# Substitutions in a nanobody designed against a DUF3168 protein

The target was a DUF3168 domain-containing protein, and the binder was a nanobody of 112 residues.

Target sequence: MDPQQEIFTELRARLLRLFPNSVYDGALPDASTPYPFLYLGESTADDDANKSAVFGEVTQSVHVWMADVKKRGTLSSMMLDVKKVARAINRTKNFQWQVSGIHQTILPDKTTKTPLLHGVVEMTFSFS

Starting nanobody: EVQLVESGGGLVQAGGSLRLSCVASGITVSNSLLAWYRQPPGNERDWVATIVLSFTLYADSVKGRFTVSRDNAKNTLYLQMNSLEPEDTATYYCWDLESDIWGQGTLVTVSS

This is the structural model for those sequences.
Amino acid sequence: MDPQQEIFTELRARLLRLFPNSVYDGALPDASTPYPFLYLGESTADDDANKSAVFGEVTQSVHVWMADVKKRGTLSSMMLDVKKVARAINRTKNFQWQVSGIHQTILPDKTTKTPLLHGVVEMTFSFS
Amino acid sequence: EVQLVESGGGLVQAGGSLRLSCVASGITVSNSLLAWYRQPPGNERDWVATIVLSFTLYADSVKGRFTVSRDNAKNTLYLQMNSLEPEDTATYYCWDLESDIWGQGTLVTVSS
């Protein structure tokens, strides 16, 4: 049983159901990819186990990229959508889930040819 | 208990219009993340449109012809379908993200 993979798969599936053509993982999409898009990034997992139960936390990041720097409110709303998706996940095949923390950051990206806004939603999911 | 009930389907000639309704209970449509999907006969469900808190998105195949809207007073999601084509023939479902509940669907048949 792999809690890190279960929550990743469920989060990805729900995000794809809302945004079927705009969710990526693994390699970043190419430069022709339309904005906005979502990217499932870094994940870390910490677990404890005893003879009868496994519990712990998985931290999973979701990145949101937006091409129009004037649309900070739209970016923030999209990050809120991501948080609502995460909080809706209460159960996967082998585990029950609760969001136990969220850290989020908005970064202007002035180093690219097209200025971008970059949102990062880092969500901690507790499992049991 | 969350329930979603689609209605407004039927038989329509190509080039015609229909408005589908998805009446919700147990959720508040105005602050929900919702989608329309359709399942053509003998095929997989295809995404049609999504409405999130600040914008809507449409599949390329329906863009410019279909419009999603909310009626907060009636707690209802609408799909306005114009310039219908035979390829739009499908059972149409609404879906709520938070509950992960689908409606029972409403059949749209577009004849030539």

The site comprised two helical stretches of the target, around Arg14 to Leu18 and Thr74 to Ala88, plus loop residues including Phe19 and Pro20. The nanobody met it with all three CDR loops and part of its framework. Numbering is sequential along each chain and follows no antibody scheme.

All structures and outcomes here are model predictions, untested by experiment. Each trial altered the best design so far, called the reference, and was compared with it.

## Trial 1: Leu34Phe/Glu98Lys

In the starting nanobody, Leu34 of CDR1 had no steady contact with the target, while Glu98 of CDR3 grazed target Arg14, Lys84 and Ala88. What Leu34Phe/Glu98Lys did to predicted binding was strengthen it, and the variant became the reference.

Phe34 brushed target Leu18, Lys98 brushed Ala88, and the binder's Leu97 gained packing against Ala88. A small adjustment of CDR3 may have helped, but these light contacts did not explain the gain well, and neither substitution was tried alone.

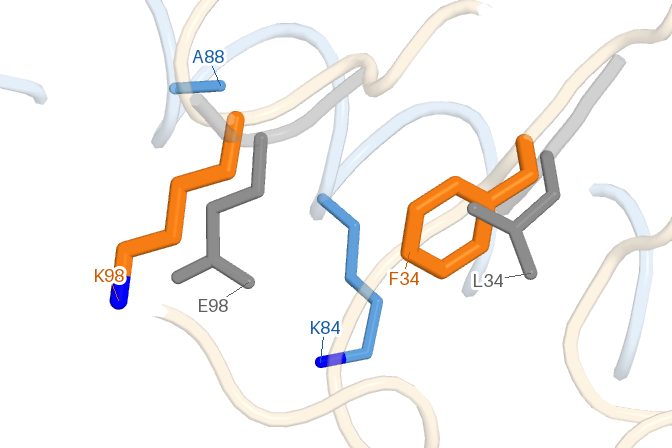
Glu98Lys and Leu34Phe with target Lys84 and Ala88, showing old side chains in gray, new ones in orange and target residues in blue. Only one of the repeated predictions is pictured each time, with dashes for its possible hydrogen bonds; some don't hold up in repeat predictions, and the text doesn't count them.

## Trial 2: Thr50Leu/Leu53His/Phe55Asn

In CDR2, Thr50 packed against target Leu18 and hydrogen-bonded to its backbone, Leu53 lay against Leu80 and Lys84, and Phe55 against Met78. When Thr50Leu/Leu53His/Phe55Asn was introduced, predicted binding was greatly weakened, and the reference was kept.

The variant could not be placed confidently on the target. It had lost a hydrogen-bonding hydroxyl and exchanged two hydrophobic side chains for polar ones, any of which might have been responsible.

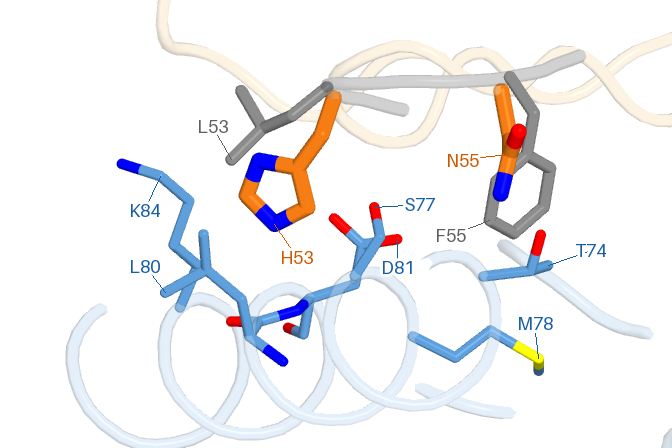
Leu53His and Phe55Asn, laid onto the reference pose, with target Thr74, Ser77, Met78, Leu80, Asp81 and Lys84.

## Trial 3: Leu97Ser

Leu97 of CDR3 packed against target Arg14, Leu18, Val85 and Ala88, and its backbone hydrogen-bonded to Arg14. Once Leu97Ser was in place, the binder was predicted to bind far more loosely, so Leu97 stayed.

No reliable pose emerged. Serine could still offer the same backbone, which suggested that the loss lay in the side chain: a small polar group would poorly replace a leucine bridging both target helices.

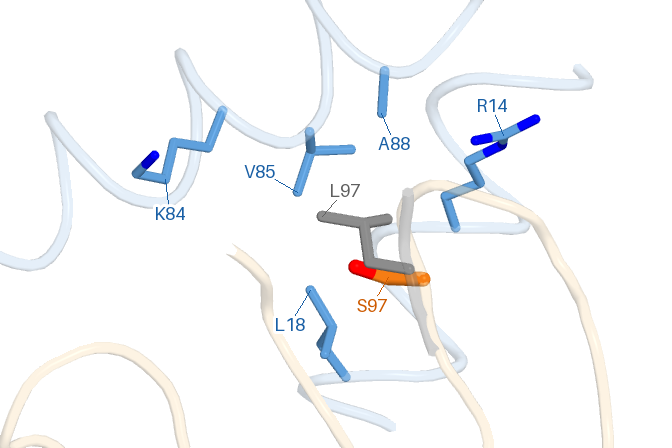
Leu97Ser, laid onto the reference pose, with target Arg14, Leu18, Lys84, Val85 and Ala88.

## Trial 4: Thr50Arg/Leu53Val

The binder's Thr50 hydrogen-bonded to the backbone of target Leu18, and Leu53 rested on Leu80 and Lys84. Compared with the reference, Thr50Arg/Leu53Val produced much looser predicted binding and was dropped.

The binding mode was uncertain. Arginine was probably too long for a position so close to the target backbone, though the shorter reach of valine could also have contributed.

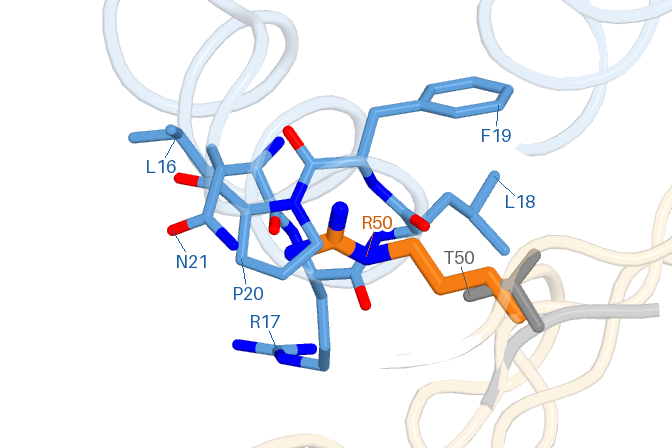
Thr50Arg, laid onto the reference pose, with target Leu16 through Asn21.

## Trial 5: Phe55Trp/Trp95Ala

Phe55 of CDR2 touched target Met78, and Trp95 of CDR3 lay against Arg17 and Leu18. All told, the Phe55Trp/Trp95Ala variant was predicted to bind far more weakly, and the reference stood.

No dependable complex was obtained. Alanine would have uncovered the surface beneath Trp95, while the larger ring at 55 might have crowded the target helix. The two effects could not be separated.

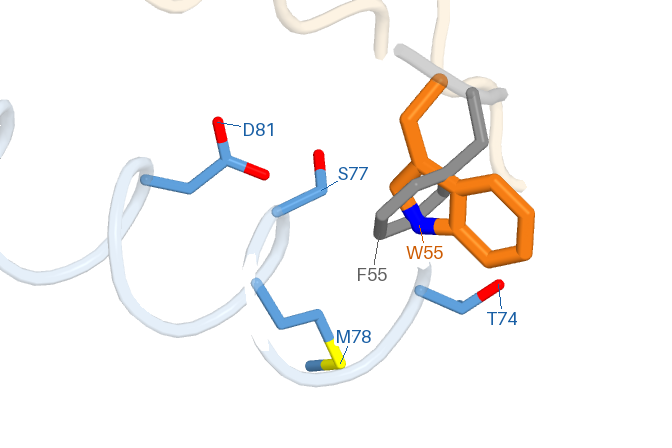
Phe55Trp, laid onto the reference pose, with target Thr74, Ser77, Met78 and Asp81.

## Trial 6: Asn31Thr

Asn31 of CDR1 hydrogen-bonded to target Lys84 through its own backbone. Asn31Thr was expected to leave binding about as it was, and was not carried forward.

Thr31 made the same bond. Because that contact used the main chain, one small polar side chain could apparently stand in for another.

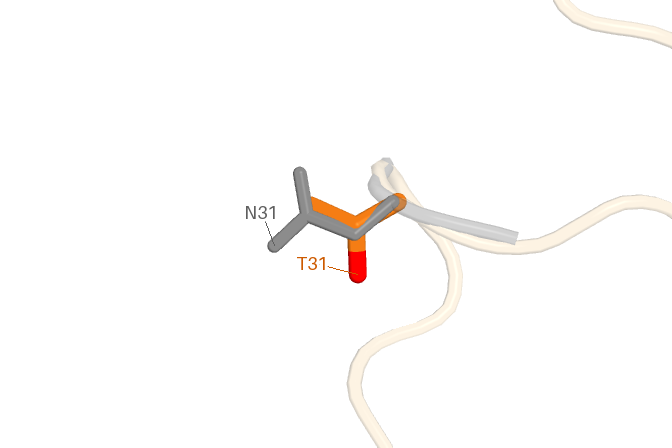
Asn31Thr, with no target residue close enough to be drawn.

## Trial 7: Leu53Phe/Leu97Lys

The binder's Leu53 packed against target Leu80 and Lys84, and Leu97 against Arg14, Leu18, Val85 and Ala88. What Leu53Phe/Leu97Lys did to predicted binding was weaken it sharply, so both leucines remained.

The variant had no convincing pose. Lysine would have brought positive charge into a hydrophobic patch flanked by target Arg14 and Lys84. Together with Leu97Ser, this suggested a need for a nonpolar residue at 97, although Phe53 may have added to the loss.

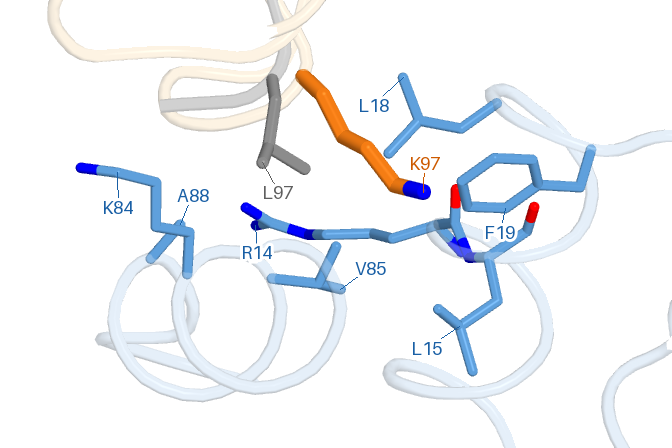
Leu97Lys, laid onto the reference pose, with target Arg14, Leu15, Leu18, Phe19, Lys84, Val85 and Ala88.

## Trial 8: Asp100Gly

Asp100 of CDR3 formed a salt bridge with target Arg17 and packed against Arg14, while lying near the like-charged Glu10. When Asp100Gly was introduced, modelled binding was severely weakened, and the reference was retained.

The nanobody's position became uncertain. The salt bridge was probably worth more than any relief from repulsion by Glu10, and glycine may also have made the loop more flexible.

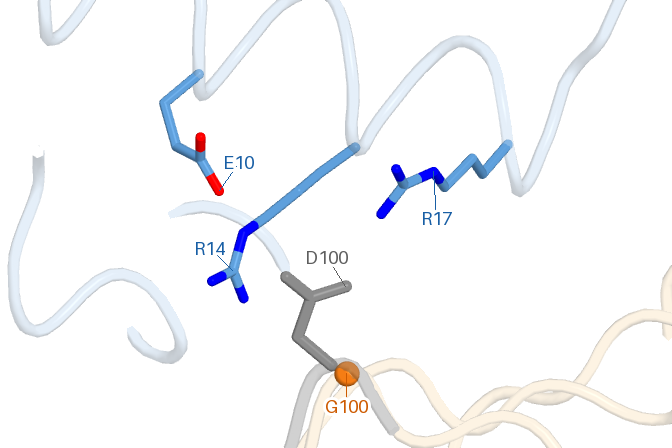
Asp100Gly with target Glu10, Arg14 and Arg17.

## Trial 9: Ala35Leu

Ala35, at the end of CDR1, made only glancing contact with target Arg17. Once Ala35Leu was in place, the binder was predicted to bind much more loosely, so alanine was kept.

No trustworthy pose was found. The light contact evidently did not mean spare room: leucine may have collided with the target or displaced neighbouring binder side chains.

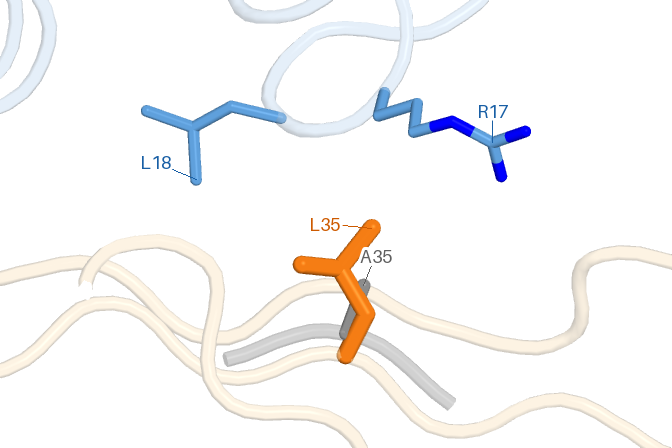
Ala35Leu with target Arg17 and Leu18.

## Trial 10: Val52Met/Ser54Asn/Trp95Asp

The binder's Val52 packed against target Phe19 and Asp81, Ser54 hydrogen-bonded to Ser77, and Trp95 covered Arg17 and Leu18. Against the reference, Val52Met/Ser54Asn/Trp95Asp produced far looser predicted binding and was set aside.

The complex could not be modelled with confidence. Aspartate might have paired with target Arg17, but it could not supply tryptophan's broad surface. Both variants lacking Trp95 had fared badly, though each carried other substitutions, here two bulkier CDR2 residues.

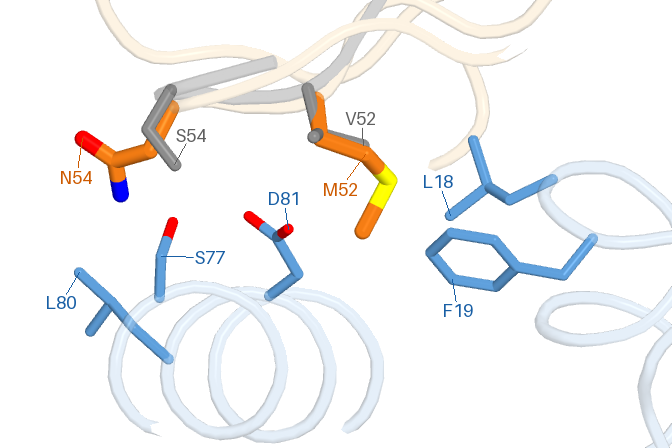
Val52Met and Ser54Asn, laid onto the reference pose, with target Leu18, Phe19, Ser77, Leu80 and Asp81.

## Trial 11: Leu53Met

Leu53 of CDR2 lay against target Leu80 and Lys84. Overall, the Leu53Met variant was predicted to bind more strongly, and it became the reference.

Met53 packed against Lys84 but no longer Leu80, and the binder's Asn31 lost its backbone bond to Lys84. A flexible methionine might fit well along the lysine's hydrocarbon stem, but the contacts did not account for the improvement.

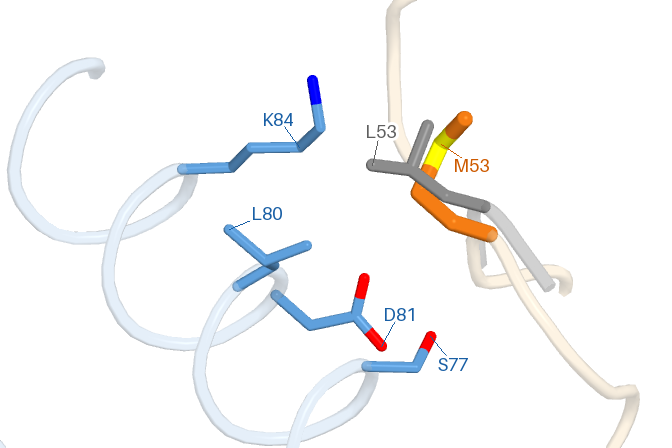
Leu53Met with target Ser77, Leu80, Asp81 and Lys84.

## Trial 12: Leu33Val

Leu33 of CDR1 packed against target Leu18, Asp81 and Lys84. Leu33Val was expected to weaken binding greatly, and the reference was unchanged.

The variant lacked a well-defined pose. Valine is also hydrophobic, but it is shorter and branches nearer the backbone, so it probably could not span the two target helices as leucine did.

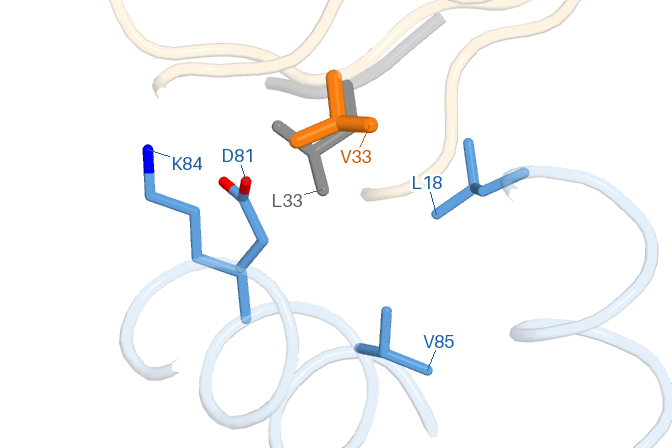
Leu33Val with target Leu18, Asp81, Lys84 and Val85.

## Trial 13: Phe34Tyr/Asp100Arg

The binder's Phe34 just reached target Leu18. Asp100, still near Glu10, formed salt bridges with both Arg14 and Arg17 in this reference. What Phe34Tyr/Asp100Arg did to computed binding was weaken it drastically, and the variant was discarded.

No credible placement resulted. An arginine facing two target arginines would likely be repelled, whatever it gained from Glu10. That reading agreed with Asp100Gly, though the added hydroxyl of Tyr34 was not assessed separately.

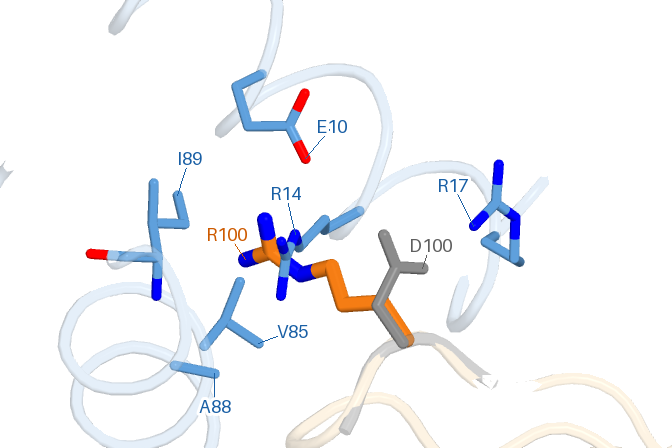
Asp100Arg, laid onto the reference pose, with target Glu10, Arg14, Arg17, Val85, Ala88 and Ile89.

## Trial 14: Asn31Asp/Thr50Ser/Met53Leu

The binder's Asn31 now only grazed target Lys84, Thr50 packed against Leu18 and bonded to its backbone, and Met53 lay on Lys84. When Asn31Asp/Thr50Ser/Met53Leu was introduced, predicted binding was improved, and the variant became the reference.

Asp31 restored the backbone bond to target Lys84, and Ser50 kept both interactions with Leu18. Leu53 packed against Leu80, Asp81 and Lys84, with a backbone bond to Asp81. The binder's Val52 gained contact with Leu18, while Phe55 lost contact with Phe19. Ser54 gave up its bond to Ser77 but packed against Ser77 and Met78 and hydrogen-bonded to Asp81.

The smaller serine may have let CDR2 settle closer, and aspartate may have suited the nearby lysine. Since methionine had earlier outperformed leucine at 53, the gain probably depended on these accompanying changes, but no single substitution could be credited.

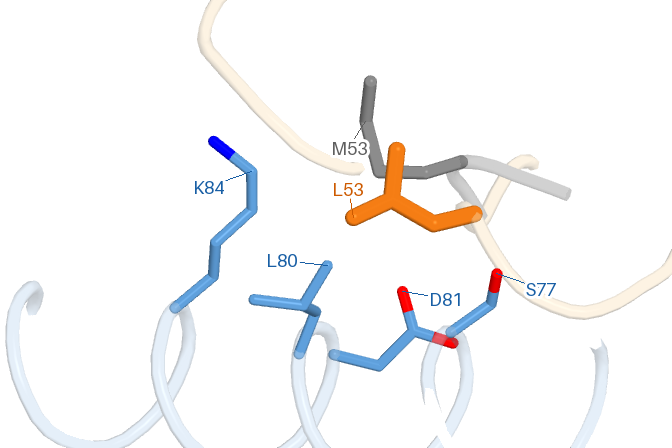
Met53Leu with target Ser77, Leu80, Asp81 and Lys84.

## Trial 15: Leu57Ile

Leu57 of CDR2 packed against target Phe19. With Leu57Ile in place, the binder was predicted to bind much as before, so leucine was retained.

Ile57 kept the contact, suggesting that either branching pattern supplied enough hydrophobic surface.

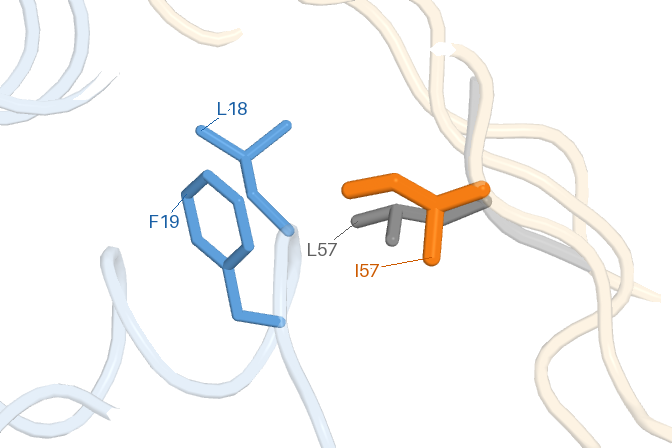
Leu57Ile with target Leu18 and Phe19.

## Trial 16: Ser50Gly/Ser54Ile/Phe55Val

The binder's Ser50 packed against target Leu18 and bonded to its backbone. Ser54 touched Ser77 and Met78 and bonded to Asp81 through both backbone and side chain, while Phe55 packed against Pro36, Thr74 and Met78. Compared with the reference, Ser50Gly/Ser54Ile/Phe55Val produced much looser predicted binding and was not adopted.

Gly50 only skimmed target Leu18, Ile54 kept just the Ser77 contact, and Val55 scarcely reached Thr74. The binder's Asp31 also lost its bond to Lys84. Removing two hydroxyls and an aromatic ring together probably loosened the hold of CDR2.

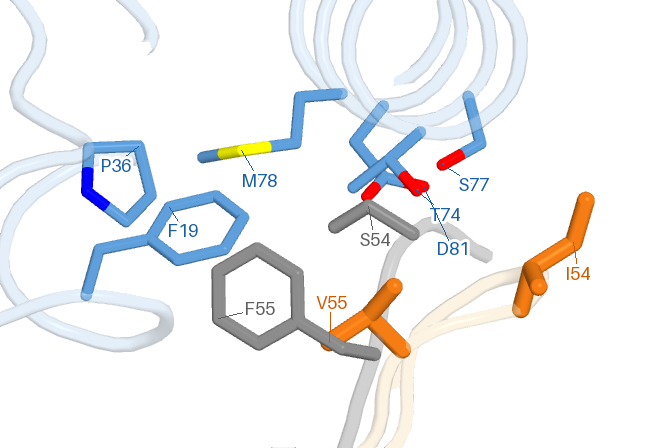
Ser54Ile and Phe55Val with target Phe19, Pro36, Thr74, Ser77, Met78 and Asp81.

## The resulting design

The best design came from trial 14. It carried Asn31Asp/Leu34Phe/Thr50Ser/Glu98Lys, with position 53 back at its original leucine. It was predicted to bind far better than the starting nanobody, with a confidently modelled interface.

Final nanobody: EVQLVESGGGLVQAGGSLRLSCVASGITVSDSLFAWYRQPPGNERDWVASIVLSFTLYADSVKGRFTVSRDNAKNTLYLQMNSLEPEDTATYYCWDLKSDIWGQGTLVTVSS

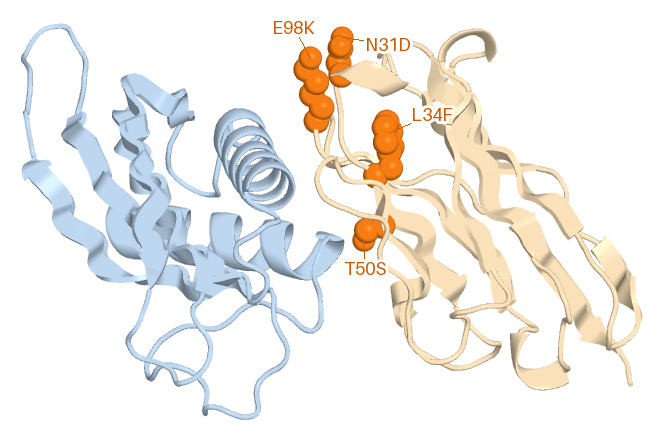
The final complex, with the target in pale blue, the binder in pale orange and side chains that differ from the start as orange spheres.

## What this target wants from a binder

The predictions favored hydrophobic coverage around target Leu18 and the neighbouring helix, with leucine at binder positions 33 and 97. They also favored an acid at 100, facing target Arg14 and Arg17, and a small residue at 35. Single substitutions supported each of these. Binder Trp95 and framework Tyr37 and Trp102 packed against target Arg17, and Trp47 against Pro20, although Trp95 was changed only in combinations and the others never.

In CDR2, with evidence mostly from combined substitutions, the predictions favored small hydroxyl side chains at 50 and 54, for the backbone of target Leu18 and for Asp81. The better designs had valine at 52, leucine or methionine at 53 and phenylalanine at 55. Position 57 accepted leucine or isoleucine, and CDR1 position 31 tolerated several small polar residues. Phe34 and Lys98 helped as a pair, for unclear reasons.

The predictions argued against shortening Leu33, adding bulk at 35, making 97 polar or removing the negative charge at 100, and less directly against large residues at 50 or the loss of Trp95.